The target is a SipL SPOCS domain-containing protein from Eubacteriales. Its binding site lies mostly on beta strands, where exposed hydrophobic side chains alternate with charged residues and backbone groups available for hydrogen bonding.

Target sequence: MTENIVTTRLKGSGVDIIKKKIILAPPDKDAIIKITDRKDEIIIESAEVVKHGDYAIVKGYLNKSITYNTANKEQFKKLIGNEEDKDVNYRTLSSKLEIVVADGVVRHTTTWIPFEILVFIEGASEDDKVIIENKSIKSLCDNDEEVKYKSITGILVQDIINVDVTVIKQGDNYGQEF

Starting sequence of the binder, a helical miniprotein of 72 residues: MSRFEKIKEIIEEFLKGKITLKEAFKIFQELLIEFAQAASYDLSPKELKEIQAALLQLVEEYDFLKKEILKE

Computed backbone of the complex, before any changes:
């Protein structure tokens, strides 16, 4: 009878930095008036200890869903009486007018941004099990604007993805998640 | 001194051989986590721009350390 081997749970945290520009390209005749919703979902594809140990690698995707409103450029300018002003700030104008009725379109787009987080976990070995305990995102996003016109062209993604992991040494019969 | 300057110092110490790759990555990762936690607070526009600028420069250095670790 072999002695029981007390296996340990090794814990670590890791981050990845995502820097991307998402360009929103409605039809040429439309202007983006407002981004109305941004939804982020972190999708873990795999988590495993690297071949030489001491690190876990967590791979996945950041699913960004963006909802935004557009309006026809010429119609919107006519409603506000500013047809010759090429410096119209559609974002600022929308917020200042309080009551501007224009025929608009609600638009949606989704993108998947891959990430790869390397987590230092001293003592982890290749065949050890990796459990994701927590995942979170902190977005420092701002709208990408053309300074002179202050029109919306997209979203600048500056995101920090954090994961907390537990590595279970091989031979541990903990298959439980909490 | 900014958190960015601390991170650049760690990269320099690694390149000079003063710390190991594991030590450099561990410290870098801890500073990034601390940095992400700081970004969760209410920040002035100036502080937010400083954090955004730091993230822009950190991506290349972090990717460098990841590549070096994965070579082994």
């Amino acid at each position: 009878m072999t002695e029981n081997i007390v296996t340990t749970r090794l814990k670590g945290s890791g981050v990845d930095i995502i820097k991307k520009k998402i360009i929103l390209a409605p039809p040429d005749k439309d202007a983006i008036i407002k981004i109305t919703d941004r939804k982020d979902e972190i999708i873990i594809e795999s988590a495993e200890v690297v071949k030489h140990g001491d690190y876990a690698i967590v791979k996945g995707y950041l699913n960004k869903s963006i909802t935004y409103n557009t309006a026809n450029k010429e119609q919107f300018k006519k409603l506000i009486g500013n047809e010759e002003d090429k410096d119209v700030n559609y974002r600022t104008l929308s917020s200042k007018l309080e009551i501007v009725v224009a025929d608009g379109v609600v638009r949606h787009t989704t993108t998947w941004i891959p990430f790869e987080i390397l987590v230092f976990i001293e003592g982890a070995s290749e065949d050890d099990k990796v459990i994701i305990e927590n995942k979170s995102i902190k977005s420092l996003c701002d709208n990408d604007e053309e300074v002179k016109y202050k029109s919306i062209t997209g979203i600048l993604v500056q995101d920090i993805i954090n994961v907390d992991v537990t590595v279970i040494k091989q031979g541990d019969n903990y298959g439980q998640e909490f | 001194m900014s958190r960015f300057e601390k991170i650049k110092e760690i990269i320099e110490e690694f390149l000079k051989g003063k710390i190991t790759l594991k030590e450099a990555f561990k410290i870098f990762q801890e500073l990034l986590i601390e940095f992400a936690q700081a970004a969760s607070y209410d920040l002035s526009p100036k502080e937010l721009k400083e954090i955004q600028a730091a993230l822009l420069q950190l991506v290349e250095e972090y990717d460098f350390l990841k590549k070096e670790i994965l070579k082994e």

Every complex described here is a model, and every binding outcome is predicted from such models rather than measured.

The starting binder meets the target with helices 2 and 3. On helix 2, F25 rests against the target's Y55, L118 and F120, L32 covers target V15 and I17, and K22 forms a salt bridge with target D54. On helix 3, L48, Q52 and L55 gather around target L140, V59 leans on target I17, and K66 reaches the target's D16, E116 and L118. Each variant is made from the current lead, the best design so far, and compared with it.

The first variant, L48M, leaves predicted affinity about the same. The leucine on helix 3 sits against target L140, whereas methionine only grazes that loop residue, and a contact appears elsewhere between binder E72 and target H52. The looser fit at position 48 seems to cost little overall. The starting design remains the current lead.

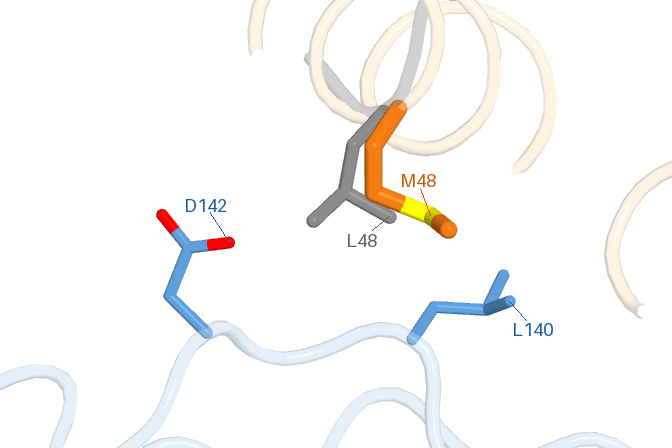
L48M beside target L140 and D142, with the old side chain in gray, the new one in orange and the target's residues in blue. Only one of the repeated predictions is pictured each time, with dashes for its possible hydrogen bonds; some don't hold up in repeat predictions, and the text doesn't count them.

F25M/K26P/A36G is predicted to weaken binding greatly. All three swaps fall on helix 2, where F25 lies on the target's Y55, L118 and F120, K26 on target F120, and A36 on target I160. The variant cannot be placed reliably on the target, so its contacts are unknown. Proline interrupts helical hydrogen bonding, glycine makes a helix more flexible, and methionine gives up an aromatic face. Any of these could contribute, and none is kept.

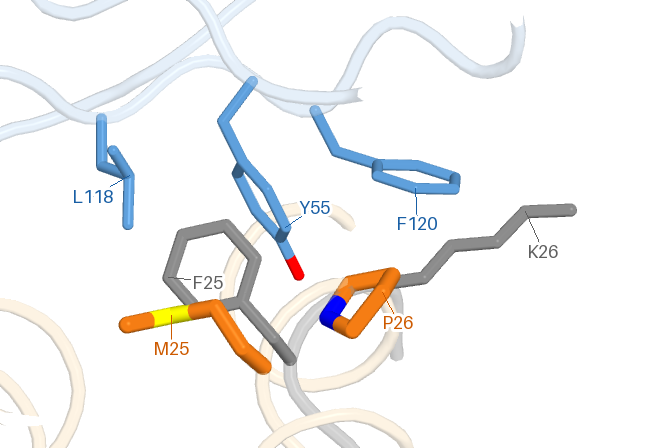
The F25M and K26P swaps, with target Y55, L118 and F120.

With E72S, the predicted effect is neutral. This last residue of the binder lies in a loop, where glutamate brushes target H52. Serine makes a backbone hydrogen bond to that histidine, but a bond at a presumably mobile chain end may be worth little. The swap is left behind.

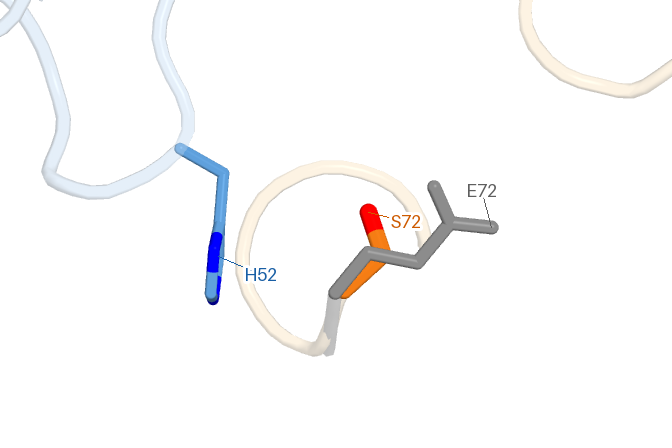
E72S next to target H52.

S40Q also makes no appreciable difference to predicted binding. On helix 2, serine only just reaches target K138, and the longer glutamine finds no lasting partner. Extra reach does not by itself create an interaction, and the current lead keeps its serine.

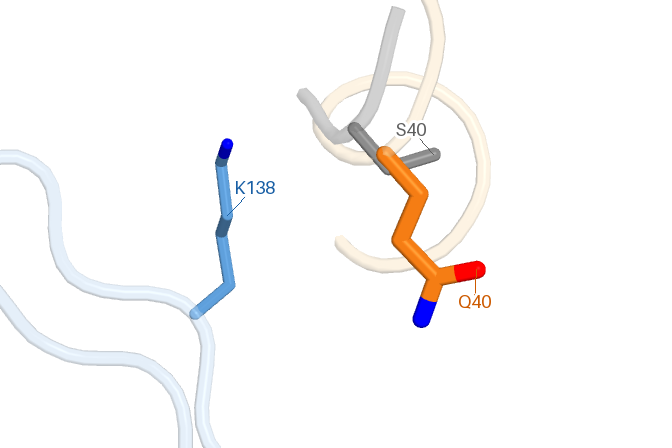
The S40Q swap and target K138.

L32F is predicted to strengthen binding. Both leucine and phenylalanine at this helix 2 position rest on the target's V15 and I17, so the partners stay the same. The likely gain is that the larger, flat ring covers these hydrophobic strand residues more fully, even though binder L55 loses its contact with target I160. This variant becomes the current lead.

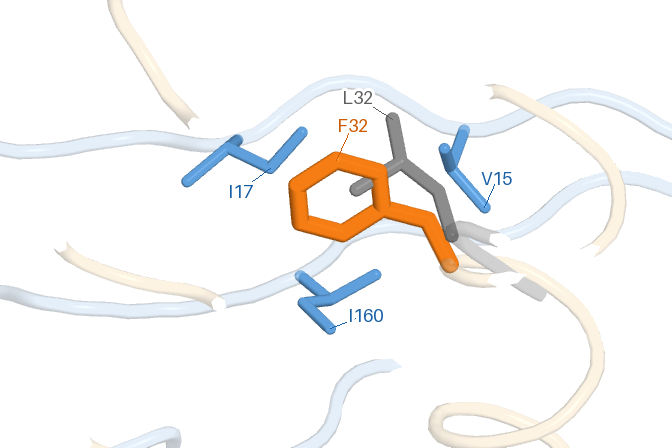
L32F with target V15, I17 and I160.

The F25Q/I33K variant is a far poorer predicted binder. Glutamine at position 25 makes a hydrogen bond to the backbone of target L118, but gives up the ring's packing against target Y55, L118 and F120. Farther along helix 2, I33 lies across target S13, G14 and V15, while its lysine replacement holds on to nothing. Binder A36 also loses touch with target I160. The blame cannot be divided between the swaps, but together they suggest that a new hydrogen bond is poor compensation for lost nonpolar packing. Both are discarded.

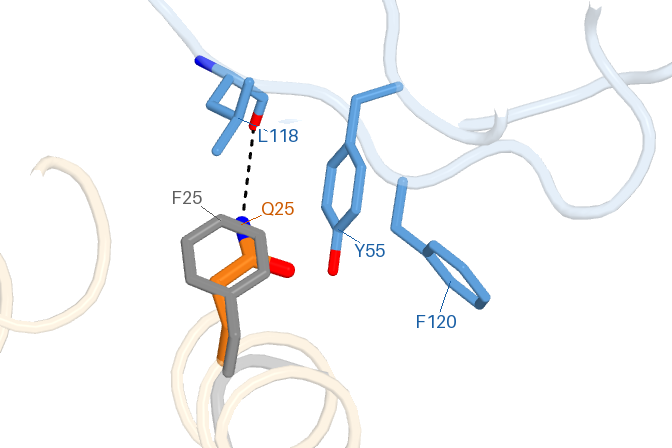
F25Q among target Y55, L118 and F120.

Predicted affinity is lower with F32V. Valine still meets target V15 and I17, as phenylalanine does, but it offers less surface, and its beta-branched shape is less comfortable in a helix. Leucine, valine and phenylalanine all reach the same partners here and the largest fares best, which suggests that coverage matters. F32 stays.

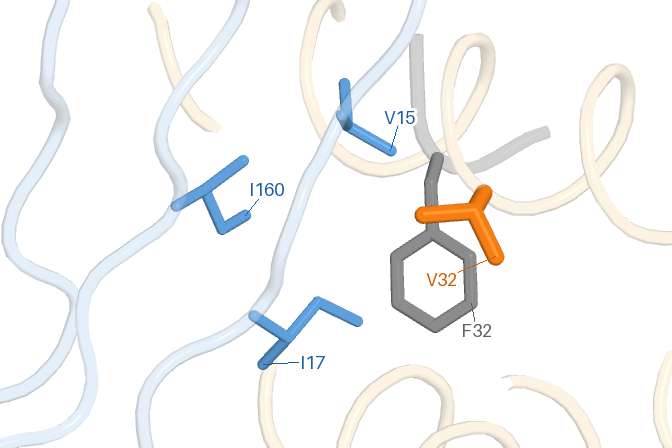
F32V alongside target V15, I17 and I160.

For L48M/I51L, both on helix 3, the predicted effect is positive. In the current lead L48 no longer has a stable contact with the target, and methionine makes only a glancing one with target L140. Position 51 has no consistent partner before or after, although neighboring binder Q52 gains a hydrogen bond to target Q158. These contacts explain little. Since L48M alone is neutral in the starting design, the more helix-friendly leucine at 51 or the combination may be responsible, but I51L is not tested alone. Both swaps are carried forward.

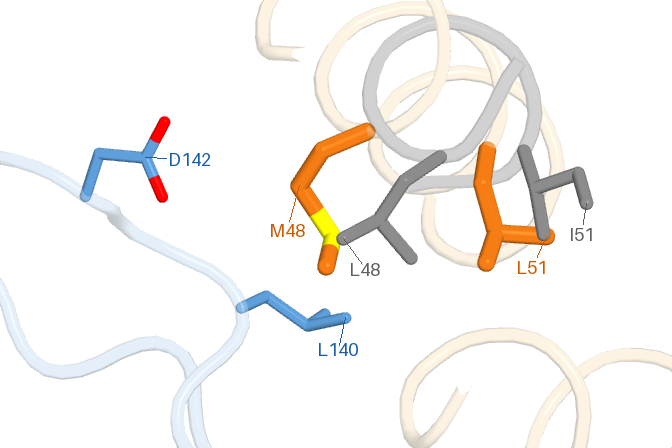
L48M/I51L, shown with target L140 and D142.

V59K gives a better predicted binder. The valine on helix 3 simply touches target I17. Lysine preserves that packing while adding a hydrogen bond to the I17 backbone and a salt bridge with target D16. Its hydrocarbon stem and charged tip appear well matched to a strand where a hydrophobic residue adjoins an acidic one. Although binder E72 loses a contact with target H52, the variant takes over as the current lead.

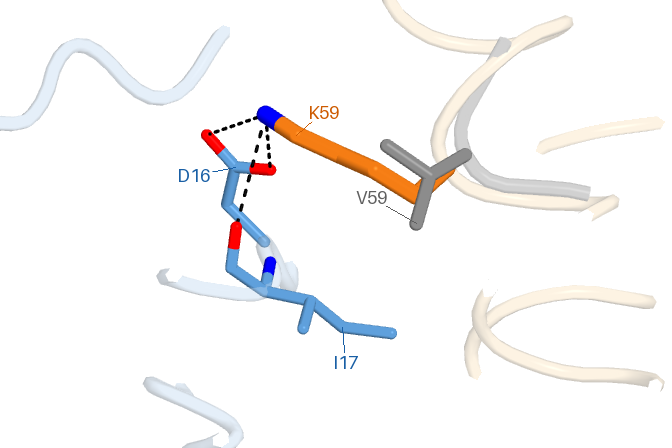
V59K beside target D16 and I17.

Q52I leaves predicted binding essentially unchanged. Isoleucine maintains the helix 3 contact with target L140 but cannot reproduce glutamine's hydrogen bond to target Q158. Elsewhere, binder A39 and L56 settle against target K138 and I17, respectively. In exchange, binder Q29 and Y62 lose their packing with target F120 and D16, and binder K59 loses its backbone hydrogen bond to the target. Gains and losses seem to cancel, and the swap is not adopted here.

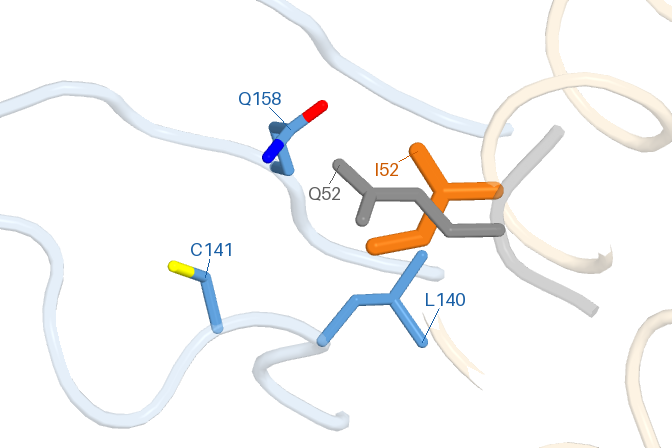
Q52I with target L140, C141 and Q158.

The predicted effect of K66Y is negative. In the current lead, this helix 3 lysine forms a salt bridge with target E116, hydrogen bonds to its backbone and lies against target L118. Tyrosine touches both residues and hydrogen bonds to E116, but has no positive charge to pair with it. Binder Q52 gains a bond to the backbone of target L140, while binder Y62 and L70 lose contact with target D16 and I57, respectively. The missing charge pair is a plausible cause, and K66 is retained.

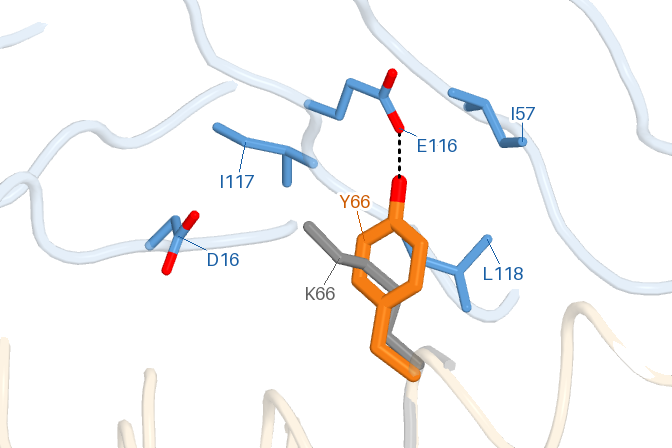
K66Y among target D16, I57, E116, I117 and L118.

K6R/E50D is neither a better nor a poorer predicted binder. Position 6 on helix 1 and position 50 on helix 3 make no sustained contact with the target in either form. Each swap also conserves charge, so the target probably sees little difference. Neither is taken up.

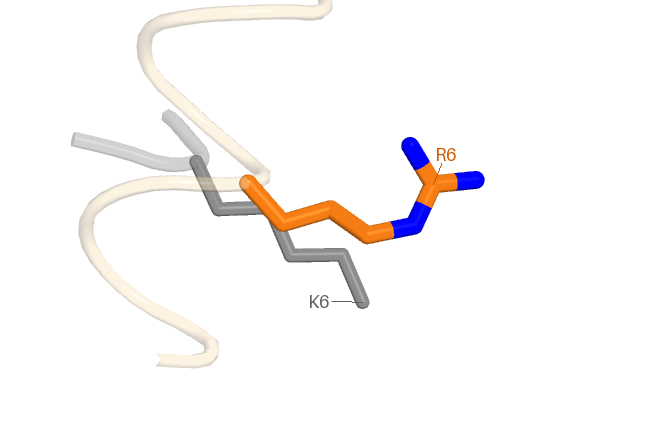
K6R, with no target residue near enough to draw.

Predicted affinity is much lower for F25Y/A36Y. Tyrosine 25 keeps the packing against target Y55, L118 and F120 and adds a hydrogen bond to the L118 backbone. At position 36, alanine touches target V15 and I160, while tyrosine extends to target K138 and N162 as well and hydrogen bonds to target S136. Helix 3 gains contacts too, so the contacts alone do not explain the drop. A bulky ring may crowd a space suited to alanine, or burying a hydroxyl at position 25 may be costly. Neither swap is isolated, and the current lead stands.

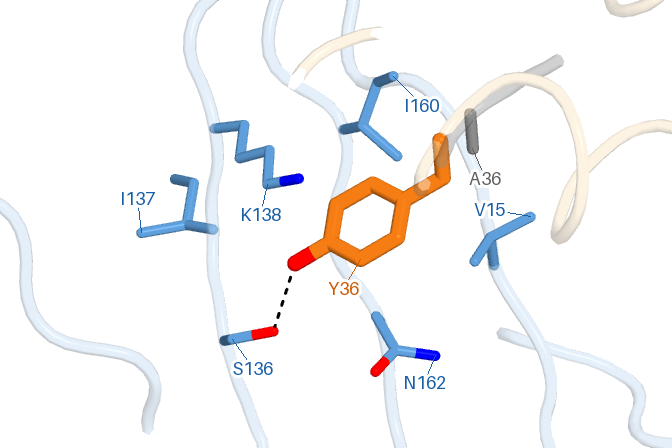
A36Y surrounded by target V15, S136, K138, I160 and N162.

E23D has a neutral predicted effect. Although it lies on helix 2 beside binder K22, neither glutamate nor the shorter aspartate engages the target in a lasting way. Neighbors along a helix point in different directions, so even a binding helix has positions outside the interface. E23 remains.

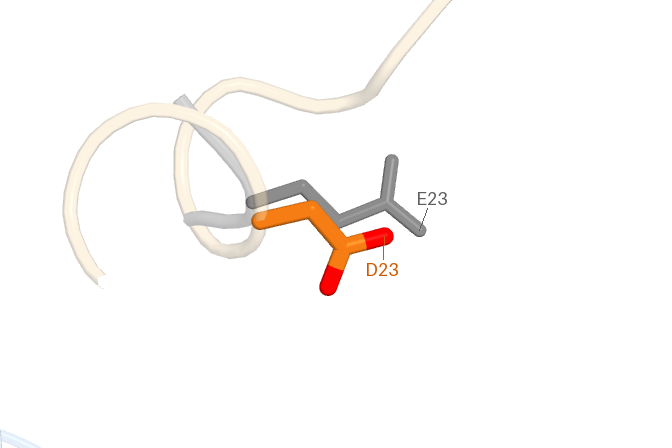
The E23D swap, with no target residue within drawing distance.

With I33V, predicted affinity holds level. Isoleucine on helix 2 contacts target S13 and V15, and valine keeps these while also meeting target G14. Binder Q29 picks up a contact with target V119. A slightly smaller branched hydrophobic residue apparently does the same job, and the current lead is unchanged.

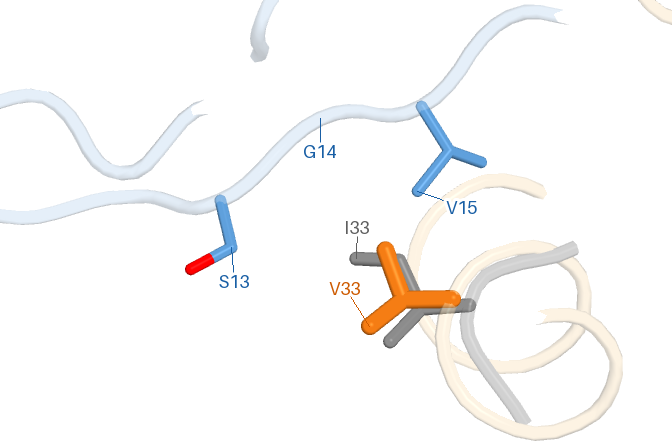
I33V against target S13, G14 and V15.

E13R is predicted to bind about as well as the current lead. The swap reverses a charge on helix 1, but neither side chain has a regular partner on the target. Charge seems to matter little at this distance from the site, and the swap is set aside.

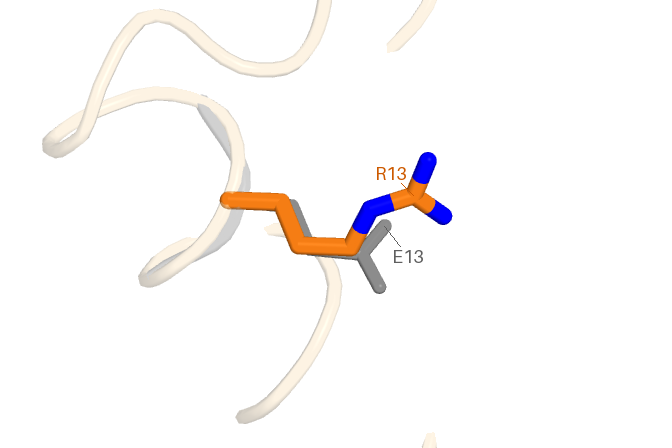
E13R, with no target residue close enough to appear.

S40N/Q52I/Y62M is predicted to strengthen binding. On helix 2, asparagine 40 rests against target K138 and hydrogen bonds to it, where serine hardly reaches. On helix 3, isoleucine 52 stays on target L140 and trades the hydrogen bond to target Q158 for packing against it. Tyrosine 62 contacts target D16 and bonds to the backbone of target L118, whereas methionine has no settled contact.

The surroundings shift as well. Binder Q29 and A39 gain contacts with target V119 and K138, and binder L55 moves from target L140 to I160. Binder K59 loses its bond to the target I17 backbone, but binder D63 no longer sits close to target D16, which may relieve repulsion between the two acids. Q52I alone is neutral on this same lead, so the benefit probably needs at least one of the other swaps. All three enter the current lead.

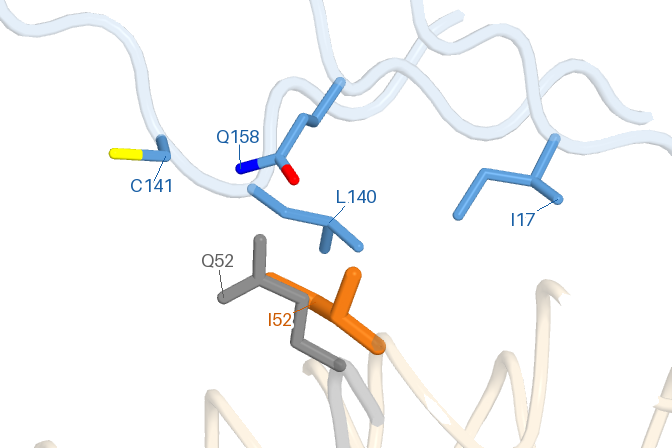
The Q52I swap near target I17, L140, C141 and Q158.

Q57A brings no clear change in predicted affinity. Neither glutamine nor alanine at this helix 3 position stays in contact with the target, so trimming the side chain appears to take nothing from the interface. The current lead keeps Q57.

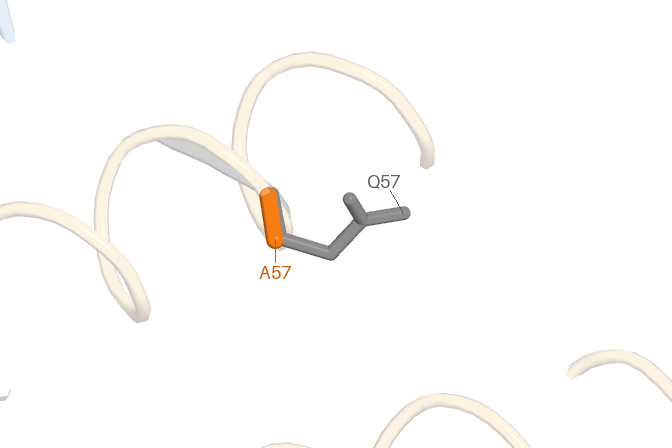
Q57A, with no target residue nearby to show.

The best design overall carries L32F/S40N/L48M/I51L/Q52I/V59K/Y62M. It is a far better predicted binder than the starting design, and its interface is modeled with confidence.

Final sequence: MSRFEKIKEIIEEFLKGKITLKEAFKIFQELFIEFAQAANYDLSPKEMKELIAALLQLKEEMDFLKKEILKE

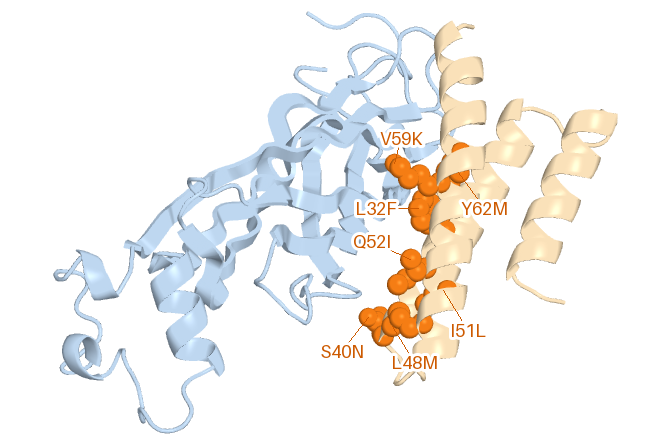
The whole final complex, with the target in pale blue, the binder in pale orange and the side chains that differ from the start as orange spheres.

For this target, the predictions favor a hydrophobic face on helices 2 and 3, with each side chain sized to its place. Binder F25, supported by K26, Q29 and I69, covers the patch formed by target Y55, L118 and F120. Over target V15 and I17, position 32 does better with phenylalanine than with leucine or valine, while position 33 accepts isoleucine or valine. The small A36 and the larger L55 meet target I160, L56 lies on target I17 and K19, and M48 and I52 meet target L140, although neither of those last two swaps helps alone.

Around that face, the predictions favor lysines that both pack and pair with an acid: binder K59 with target D16 and binder K66 with target E116, alongside the untested pairing of binder K22 with target D54. Binder N40 supplies a polar partner for target K138, with support only as part of a combination. The changes to avoid are shrinking position 32 to valine and replacing lysine 66 with tyrosine. On the evidence of combined swaps, the predictions also disfavor proline and glycine in helix 2, polar residues at 25 and 33, and tyrosines at 25 and 36. The swaps tried solely outside the interface leave predicted affinity about where it is.